Designing a helical minibinder against an archaeal ribonuclease HII

A tyrosine in a loop just past the end of a helix is the landmark of this site on ribonuclease HII, an archaeal enzyme that cuts RNA paired with DNA. Three side chains of the starting 72-residue minibinder gather around it. All the structures here are computed, and every effect on binding is a prediction drawn from a model's assessment of the interface, with nothing measured.

The target sequence: MICGVDEAGKGPVIGPMVVAAVLIDNAKQIEGAGFKDSKLLTIQKRRELFDLIKQNYRYAVEIIKPEEIDKYRRKNQLNLLNRKAFEKVIIKLNPNVAYVDAADVNEDRFGMEIKANLTNENDTDVISMHKADSKIPVVAAASIIAKQTRELEIEKLKTQIGDFGSGYPSDERTIKFLKSYFHDNSKWPSGTRKSWKTIERIRPVKKLSDFGD

The starting binder: QMSLQELILAAAHKYMMGEHIAKELKELEKKGKISGAKKKRMEAEIAKLSNEVSQLIPLAMKKNKELRAANQ

Backbone model:
Amino acid sequence: MICGVDEAGKGPVIGPMVVAAVLIDNAKQIEGAGFKDSKLLTIQKRRELFDLIKQNYRYAVEIIKPEEIDKYRRKNQLNLLNRKAFEKVIIKLNPNVAYVDAADVNEDRFGMEIKANLTNENDTDVISMHKADSKIPVVAAASIIAKQTRELEIEKLKTQIGDFGSGYPSDERTIKFLKSYFHDNSKWPSGTRKSWKTIERIRPVKKLSDFGD
Amino acid sequence: QMSLQELILAAAHKYMMGEHIAKELKELEKKGKISGAKKKRMEAEIAKLSNEVSQLIPLAMKKNKELRAANQ
Repeated sequence: MICGVDEAGKGPVIGPMVVAAVLIDNAKQIEGAGFKDSKLLTIQKRRELFDLIKQNYRYAVEIIKPEEIDKYRRKNQLNLLNRKAFEKVIIKLNPNVAYVDAADVNEDRFGMEIKANLTNENDTDVISMHKADSKIPVVAAASIIAKQTRELEIEKLKTQIGDFGSGYPSDERTIKFLKSYFHDNSKWPSGTRKSWKTIERIRPVKKLSDFGD
Repeated sequence: QMSLQELILAAAHKYMMGEHIAKELKELEKKGKISGAKKKRMEAEIAKLSNEVSQLIPLAMKKNKELRAANQ
């Protein structure tokens, strides 16, 4: 039994982080074929793959809400939180081998720390690599589950607080949304990662009234 | 002949390969660090992968529908 594991949404200032794993019996069932030209990769294709994967594989998902992310971030433990989520989905699926997309600059350390903290019965071998979702098909499947699960959570959040763009600090739409929302409401919208440096940077001139937030 | 699971994994893999190349191309263009020739090669590979995904997904969906009907 082999699984792939990946994460989505570690960097955004709005929304959850999602870690997903997909389990397969044999990693060798992957072959390409010749095809004709068509259009670029689309969100609709990702959604279709998401449905197919969920219907045909065992999988596990951990959705980590902004409140929990903030708890770990304030202790400088965001990497620990991410690693714990990888461990949880691996333990749930109990594979013999787990291919993980490395969330740390040091691939070997990331894999060794996961392995050292596993408490599953199969003594899972952990193989960590960067860009694993482009190299290992079951990791690509896990990436699709993680990304699409996060997208569904983001769409729910947008119906509650409005269209904040991508939720990434580098997105001007996200920054404009946060500033406007705080101006109008004197608080950050639900789903904001309040521990992010972005929030400290964009807060209006610090007044005594701001100390209650 | 590919099984349903082989079709799904192949499509997922090619999708993520293409997405990764597209991200890299976008970053290189943003930094002004890409030749026209390299850009054309990367765009061609993205298009090839996208075309393969576009053919694999309908095959997987058809086979999935057939297998689910047979299991009812």

The binder's first helix runs from that tyrosine, target Tyr57, across the target's Pro137, Ala140 and Ala141 toward its Asp133 and Ser134. The second helix passes the target loop around Phe35 and follows the target helix from Lys45 to Asn56. Each round makes two swaps in the parent, the best binder so far.

Round one puts tyrosine in place of Leu9 and aspartate in place of Asn51, and the result is a large predicted loss. Binder Leu9 fits among target Ile24, Tyr57 and Pro137, while Asn51 hydrogen-bonds to the target backbone from Phe35 to Ser38. The ring may be too big, or the carboxylate ill suited to backbone carbonyls, but the variant has no reliable placement to inspect.

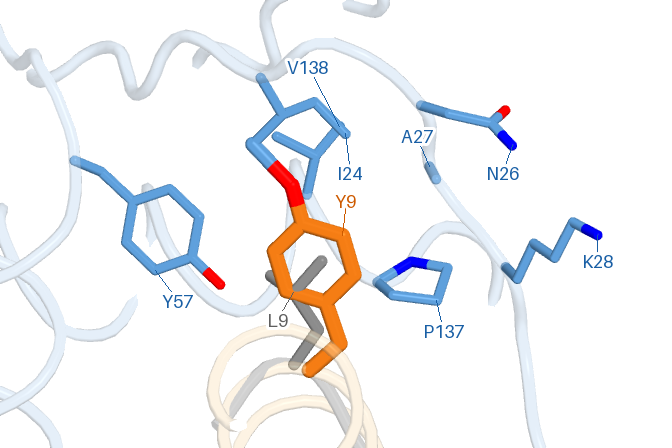
Tyrosine in place of binder Leu9 near target Ile24, Tyr57 and Pro137, with the old side chain gray, the new one orange and target residues blue. Dashes in these pictures mark polar contacts in a single prediction; the description keeps to bonds found in a majority of the models.

Tyrosine in place of Ile8 and phenylalanine in place of Met61 also bring a large predicted loss. In the parent both side chains lean on target Leu52, with Ile8 also reaching target Asn56 and Tyr57. Two rigid rings might crowd this stretch of helix, though the modelled complex is too uncertain to show it.

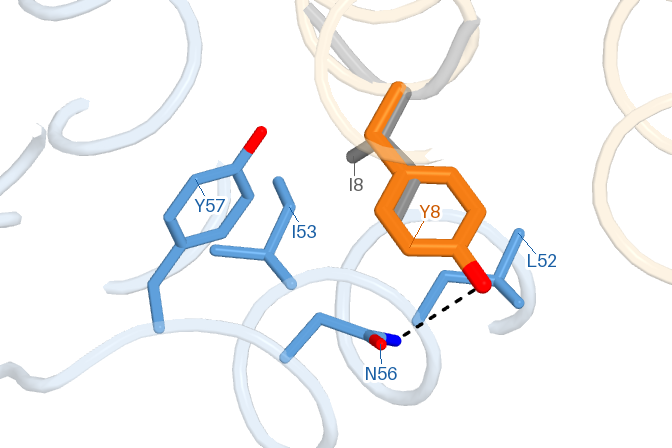
Tyrosine in place of binder Ile8, beside target Leu52, Ile53, Asn56 and Tyr57.

Round three tries glycine in place of Asn51 and alanine in place of Lys65, for a predicted gain that makes this the parent. The contacts do not explain it. Glycine gives up the asparagine's hydrogen bonds and only grazes target Phe35 and Asp37, and position 65 has no lasting contact either way. Perhaps the second helix settles more easily with no side chain facing that loop.

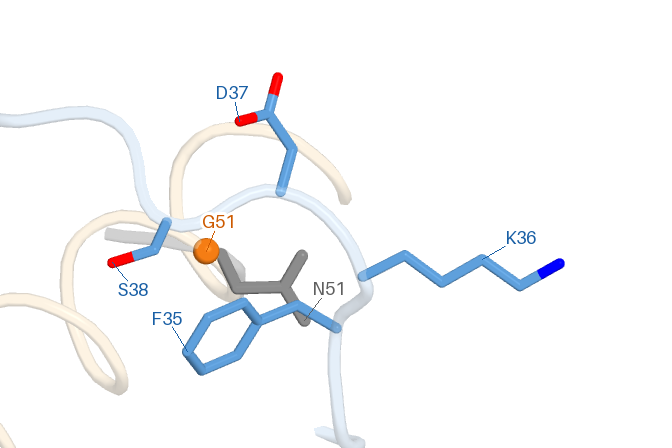
Glycine in place of binder Asn51, by the target loop from Phe35 to Ser38.

With aspartate in place of Glu6 and asparagine in place of His20, round four yields a predicted gain, and both swaps carry forward. The shorter acid keeps the salt bridge to target Lys28 and the contact with target Ile30. Where histidine rests against target Lys131, Asp133 and Ser134 but hydrogen-bonds only to Asp133, the amide bonds to both Asp133 and Ser134. That extra bond may help, although either swap could be responsible.

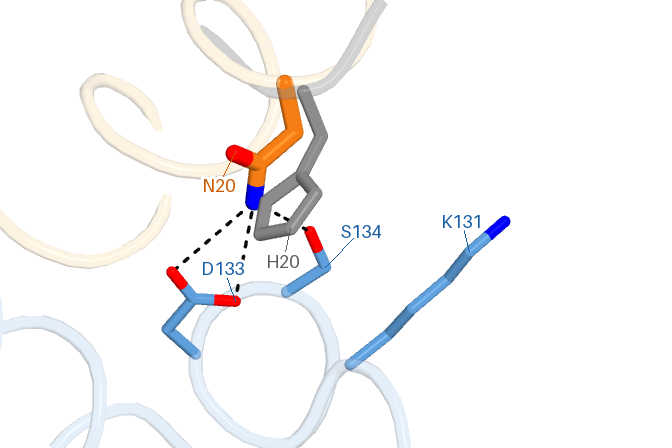
Asparagine in place of binder His20, with target Lys131, Asp133 and Ser134.

Next come tryptophan in place of Tyr15 and tyrosine in place of Gln55, a predicted gain that again replaces the parent. Tryptophan loses a hydrogen bond to the backbone of target Thr42 but keeps the same packing partners, target Leu41, Lys45, Arg46, Leu49 and Ile144. The broader indole plausibly covers their aliphatic parts better. Binder Tyr55, meanwhile, offers target Phe35 an aromatic neighbour, and the two effects cannot be separated.

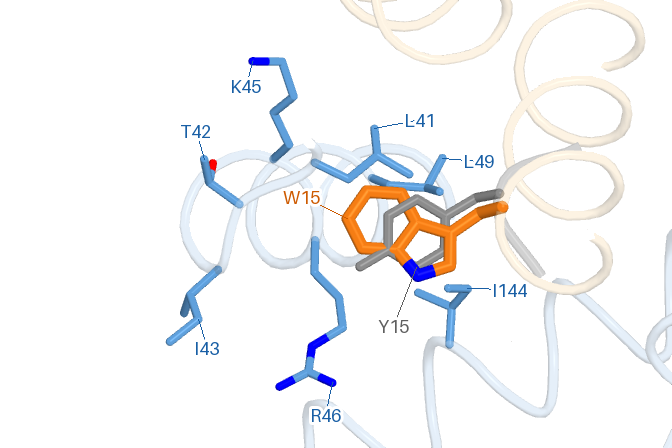
Tryptophan in place of binder Tyr15, among target Leu41, Lys45, Arg46, Leu49 and Ile144.

In round six, isoleucine in place of Leu9 and lysine in place of Gly51 produce a large predicted loss. Isoleucine still meets target Tyr57 and Pro137 but no longer reaches target Ile24 or Ile30, so even an isomer of leucine fits differently. Lysine presses against target Phe35, which glycine hardly meets. Thinner packing at one position and crowding at the other are both reasonable readings.

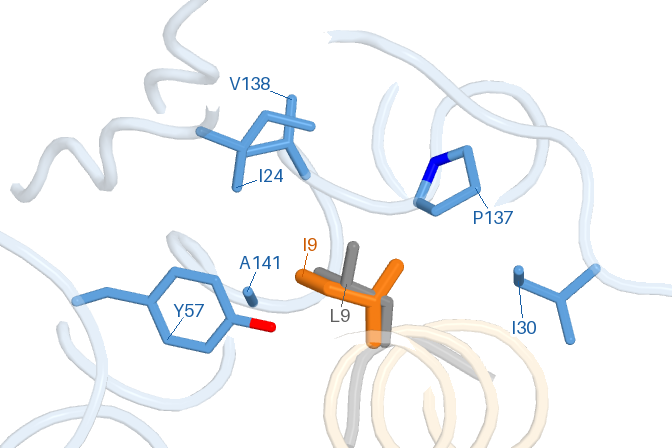
Isoleucine in place of binder Leu9, with target Ile24, Ile30, Tyr57 and Pro137.

Proline in place of Ile8, together with lysine in place of Glu19, gives a predicted loss. Proline keeps most of the isoleucine's partners but drops target Ile53, and binder Gln5 loses its hydrogen bond to the backbone of target Asn56. Lacking an amide hydrogen, proline may distort the first helix. The lysine finds target Leu41, without making up the difference.

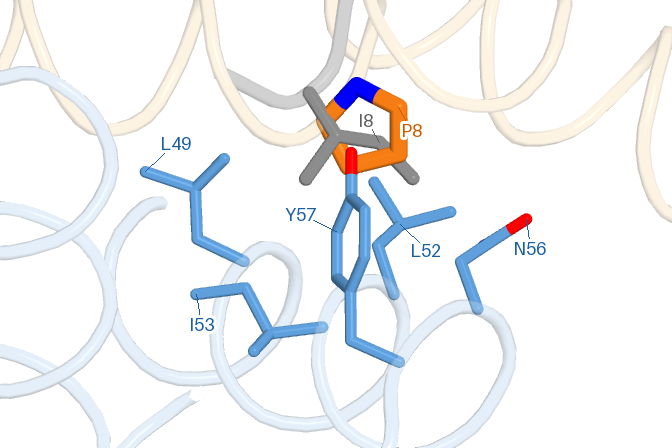
Proline in place of binder Ile8, near target Leu52, Ile53, Asn56 and Tyr57.

Round eight has valine in place of Gln5 and threonine in place of Glu52, and comes out as a predicted loss. Valine retains the packing and main-chain hydrogen bond with target Tyr57 but loses the bond to the backbone of target Asn56. Position 52 stays at the fringe, near target Phe35. Both new residues branch at the beta carbon, which helices tend to dislike, and their combined cost may matter.

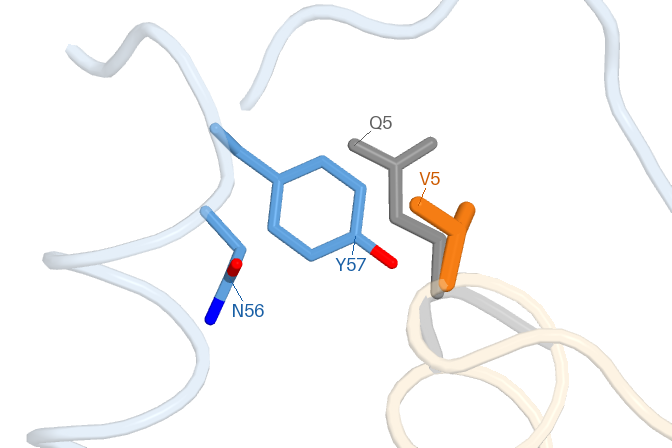
Valine in place of binder Gln5, next to target Asn56 and Tyr57.

Putting valine in place of Ala10 and histidine in place of Gly51 leads to a large predicted loss. Valine touches target Ile30 just as alanine does. Histidine lies against target Phe35, Lys36 and Ser38 and hydrogen-bonds to the Phe35 backbone, so the contacts alone would suggest an improvement. As with the original asparagine, engaging this loop may cost more than it returns.

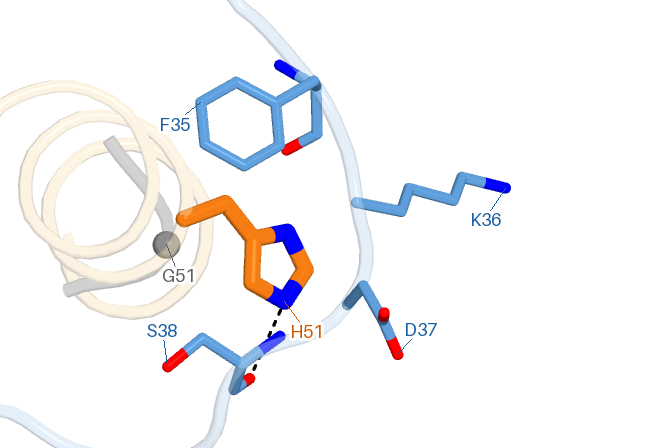
Histidine in place of binder Gly51, with target Phe35, Lys36, Asp37 and Ser38.

Round ten brings leucine in place of Ala12 and lysine in place of Met16, and the predicted loss is large. Alanine sits directly on target Ala140 and Ala141. Leucine leaves Ala140 and reaches target Leu49, Ile53 and Ile144, while binder residues 5, 8 and 13 shed contacts, as though the helix were propped up. Lysine forms a salt bridge with target Asp133 but surrenders methionine's packing against target Ile144 and Lys147.

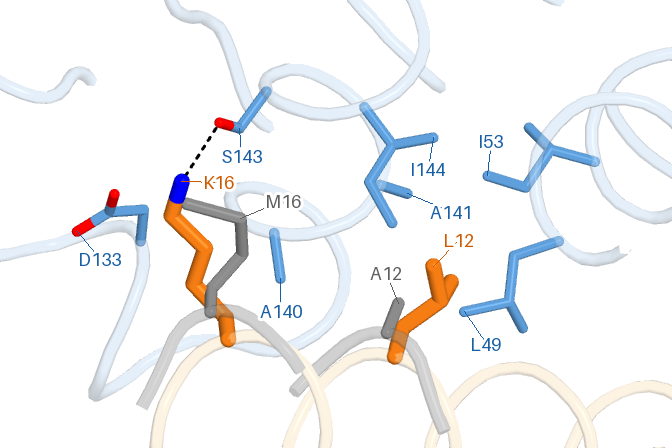
Lysine in place of binder Met16 and leucine in place of Ala12, with target Leu49, Asp133, Ala140, Ala141 and Ile144.

Tyrosine in place of Ile8 returns, now with arginine in place of Ser50, for a large predicted loss. No trustworthy arrangement of the complex emerges. In the parent, Ile8 nestles among target Leu52, Ile53, Asn56 and Tyr57, and Ser50 lies against target Leu41. A second setback with this tyrosine suggests it is too bulky, though the arginine could also interfere.

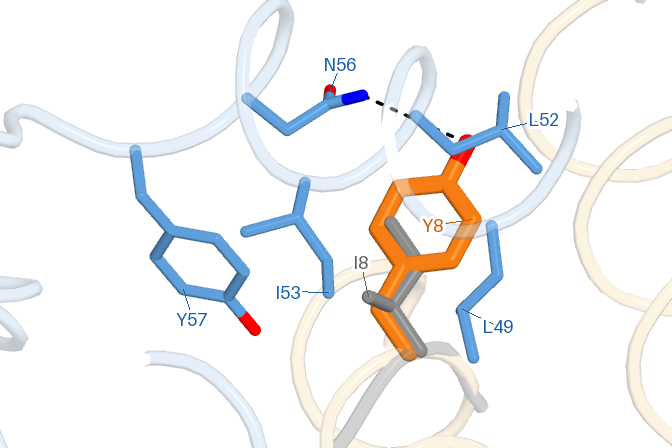
Tyrosine in place of binder Ile8, among target Leu49, Leu52, Ile53, Asn56 and Tyr57.

In round twelve, threonine in place of Gln5 and aspartate in place of Glu52 leave predicted binding about level, and the parent stays. Threonine hydrogen-bonds to target Tyr57, and aspartate remains peripheral. Binder residues 4, 5 and 8 lose touch with target Asn56, while Asp6 and Trp15 gain bonds to the target backbone, so the changes may offset one another.

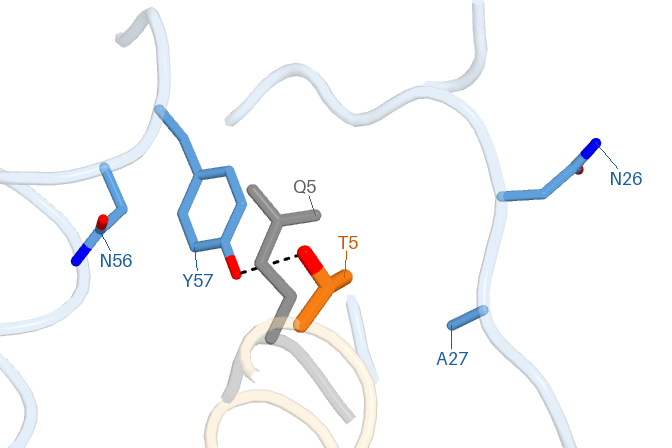
Threonine in place of binder Gln5, near target Asn26, Ala27, Asn56 and Tyr57.

The next pair, tyrosine in place of Leu4 and asparagine in place of Met61, registers a predicted loss. Tyrosine meets target Asn56 as leucine does. Methionine, however, spans target Glu48 and Leu52, whereas the short, polar asparagine only brushes Leu52, and binder Asn64 loses its hydrogen bond to target Asn56. That makes position 61 the likelier cause.

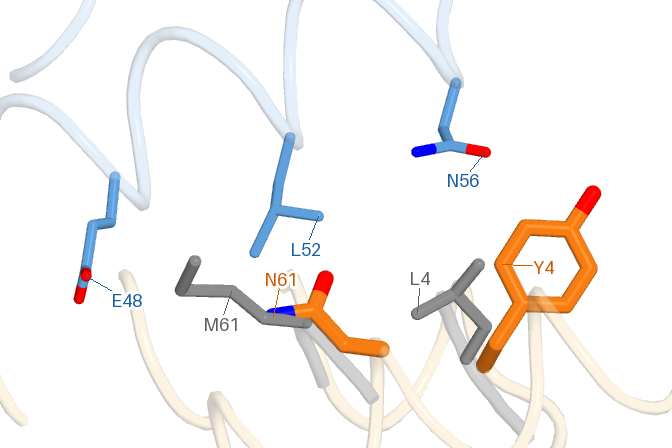
Asparagine in place of binder Met61 and tyrosine in place of Leu4, with target Glu48, Leu52 and Asn56.

Alanine in place of Leu4 and glycine in place of Gln5 make no appreciable difference to predicted binding, so the parent is kept. Alanine scarcely reaches target Asn56, and glycine holds only the main-chain hydrogen bond to target Tyr57. These two side chains seem dispensable, which argues against blaming round eight simply on the glutamine's missing bond.

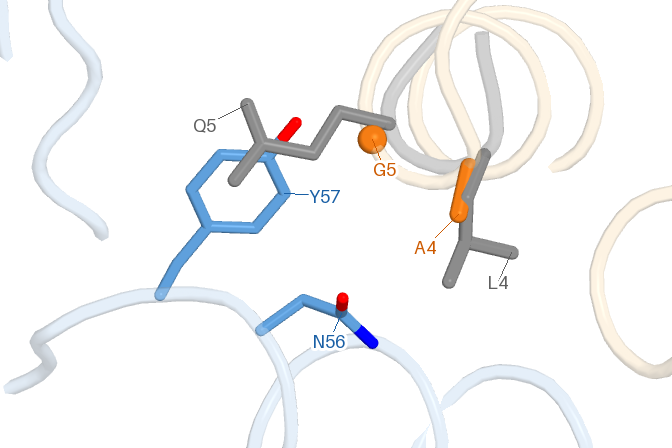
Glycine in place of binder Gln5 and alanine in place of Leu4, beside target Asn56 and Tyr57.

Round fifteen, with glutamate in place of Ser54 and histidine in place of Arg68, is a predicted loss. Glutamate makes much more contact than serine, including a salt bridge to target Lys45, while histidine loses the arginine's packing and hydrogen bond at target Gln55. Either that anchor matters, or glutamate sits uncomfortably against the target loop at Lys36 and Ser38, or both.

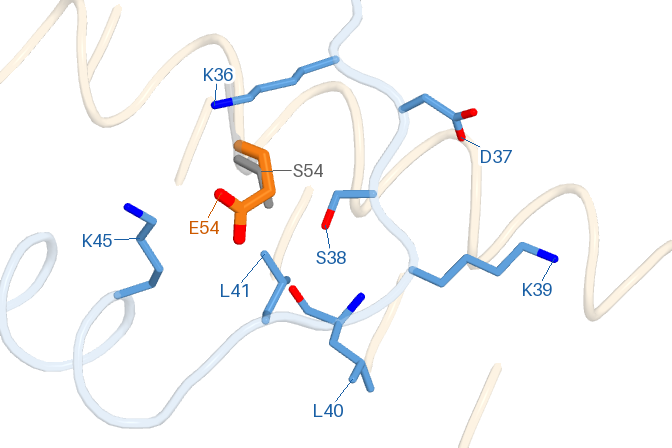
Glutamate in place of binder Ser54, with target Lys36, Ser38, Leu41 and Lys45.

Combining leucine in place of Ala12 with arginine in place of Gly51 causes a large predicted loss. The binder can no longer be placed with any certainty. Both swaps add bulk where the parent has very little, over target Ala140 and Ala141 and beside target Phe35, so a steric problem is the natural inference.

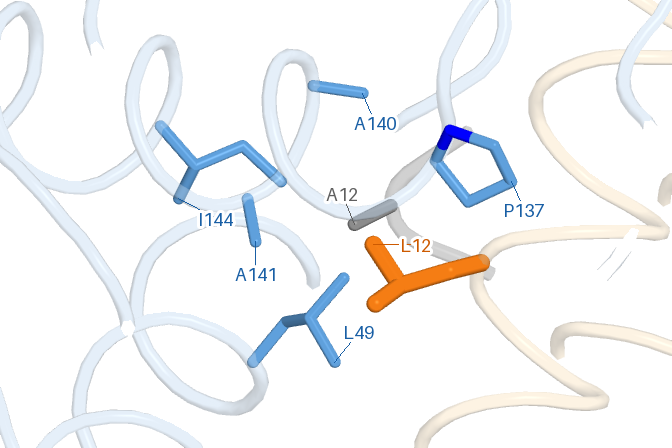
Leucine in place of binder Ala12, near target Leu49, Pro137, Ala140, Ala141 and Ile144.

For lysine in place of Ile8 and asparagine in place of His13, the predicted loss is again large. There is no dependable model of the new contacts. Lysine would bring a charge to the largely nonpolar patch around target Leu52 and Ile53, and asparagine may be unable to reproduce histidine's hold on target Pro137 and the backbone of Ser134.

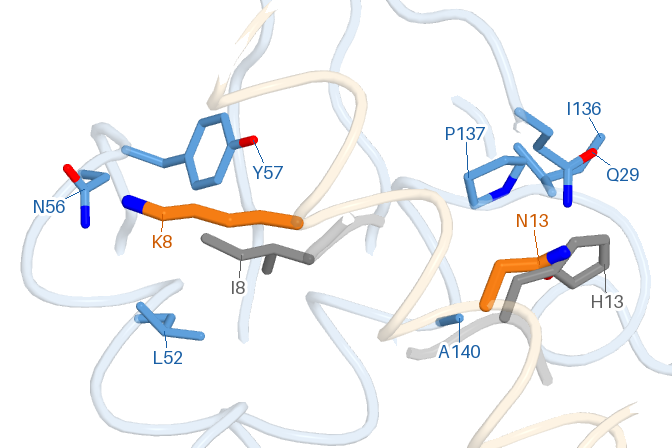
Lysine in place of binder Ile8 and asparagine in place of His13, with target Leu52, Asn56, Tyr57 and Pro137.

Round eighteen sets valine in place of Leu4 and isoleucine in place of Ala12, with a large predicted loss. Valine keeps the contact with target Asn56, but isoleucine trades target Ala140 for Leu49 and Pro137, and the whole binder shifts. Binder Leu9 leaves target Pro137, and His13 loses its bond to target Ser134. Extra bulk at position 12 probably displaces the helix.

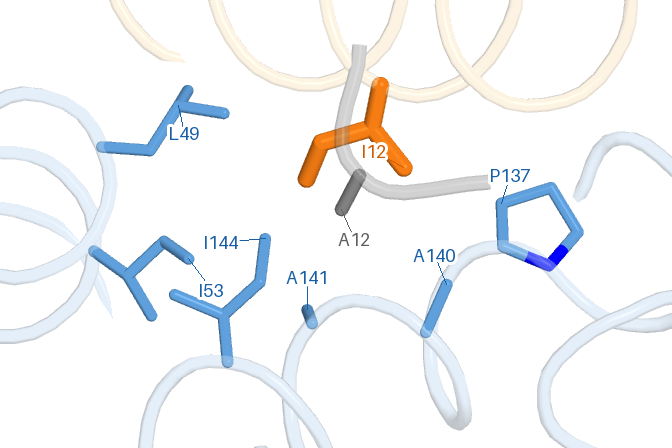
Isoleucine in place of binder Ala12, among target Leu49, Pro137, Ala140 and Ala141.

The best design is the parent from round five, a large predicted gain over the start with a confidently modelled interface. It carries Asp6, Trp15, Asn20, Gly51, Tyr55 and Ala65.

Its sequence: QMSLQDLILAAAHKWMMGENIAKELKELEKKGKISGAKKKRMEAEIAKLSGEVSYLIPLAMKKNAELRAANQ

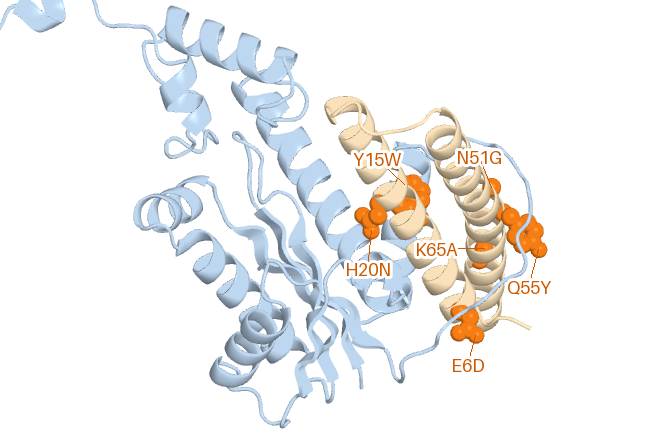
The whole final complex, with the target pale blue, the binder pale orange and side chains that differ from the start as orange spheres.

Since the swaps all come in pairs, preferences at single positions are inferences. The predictions favor a closely seated first helix: isoleucine at 8 and leucine at 9 around target Tyr57, a small alanine at 12 over target Ala140 and Ala141, and tryptophan at 15 and methionine at 16 against target Ile144. Polar side chains suit the edges, with binder Asp6 paired to target Lys28, and His13 and Asn20 bonded near target Ser134. Binder positions 4 and 5 tolerate trimming.

On the second helix, the predictions favor glycine at 51 and tyrosine at 55 beside target Phe35, methionine at 61 on target Leu52, and arginine at 68 reaching target Gln55. They disfavor bulk at 12 or 51, tyrosine, proline or lysine at 8, and reshaping the leucine at 9. A new hydrogen bond or salt bridge is no assurance of a predicted gain on this surface, where a snug fit appears to count for more.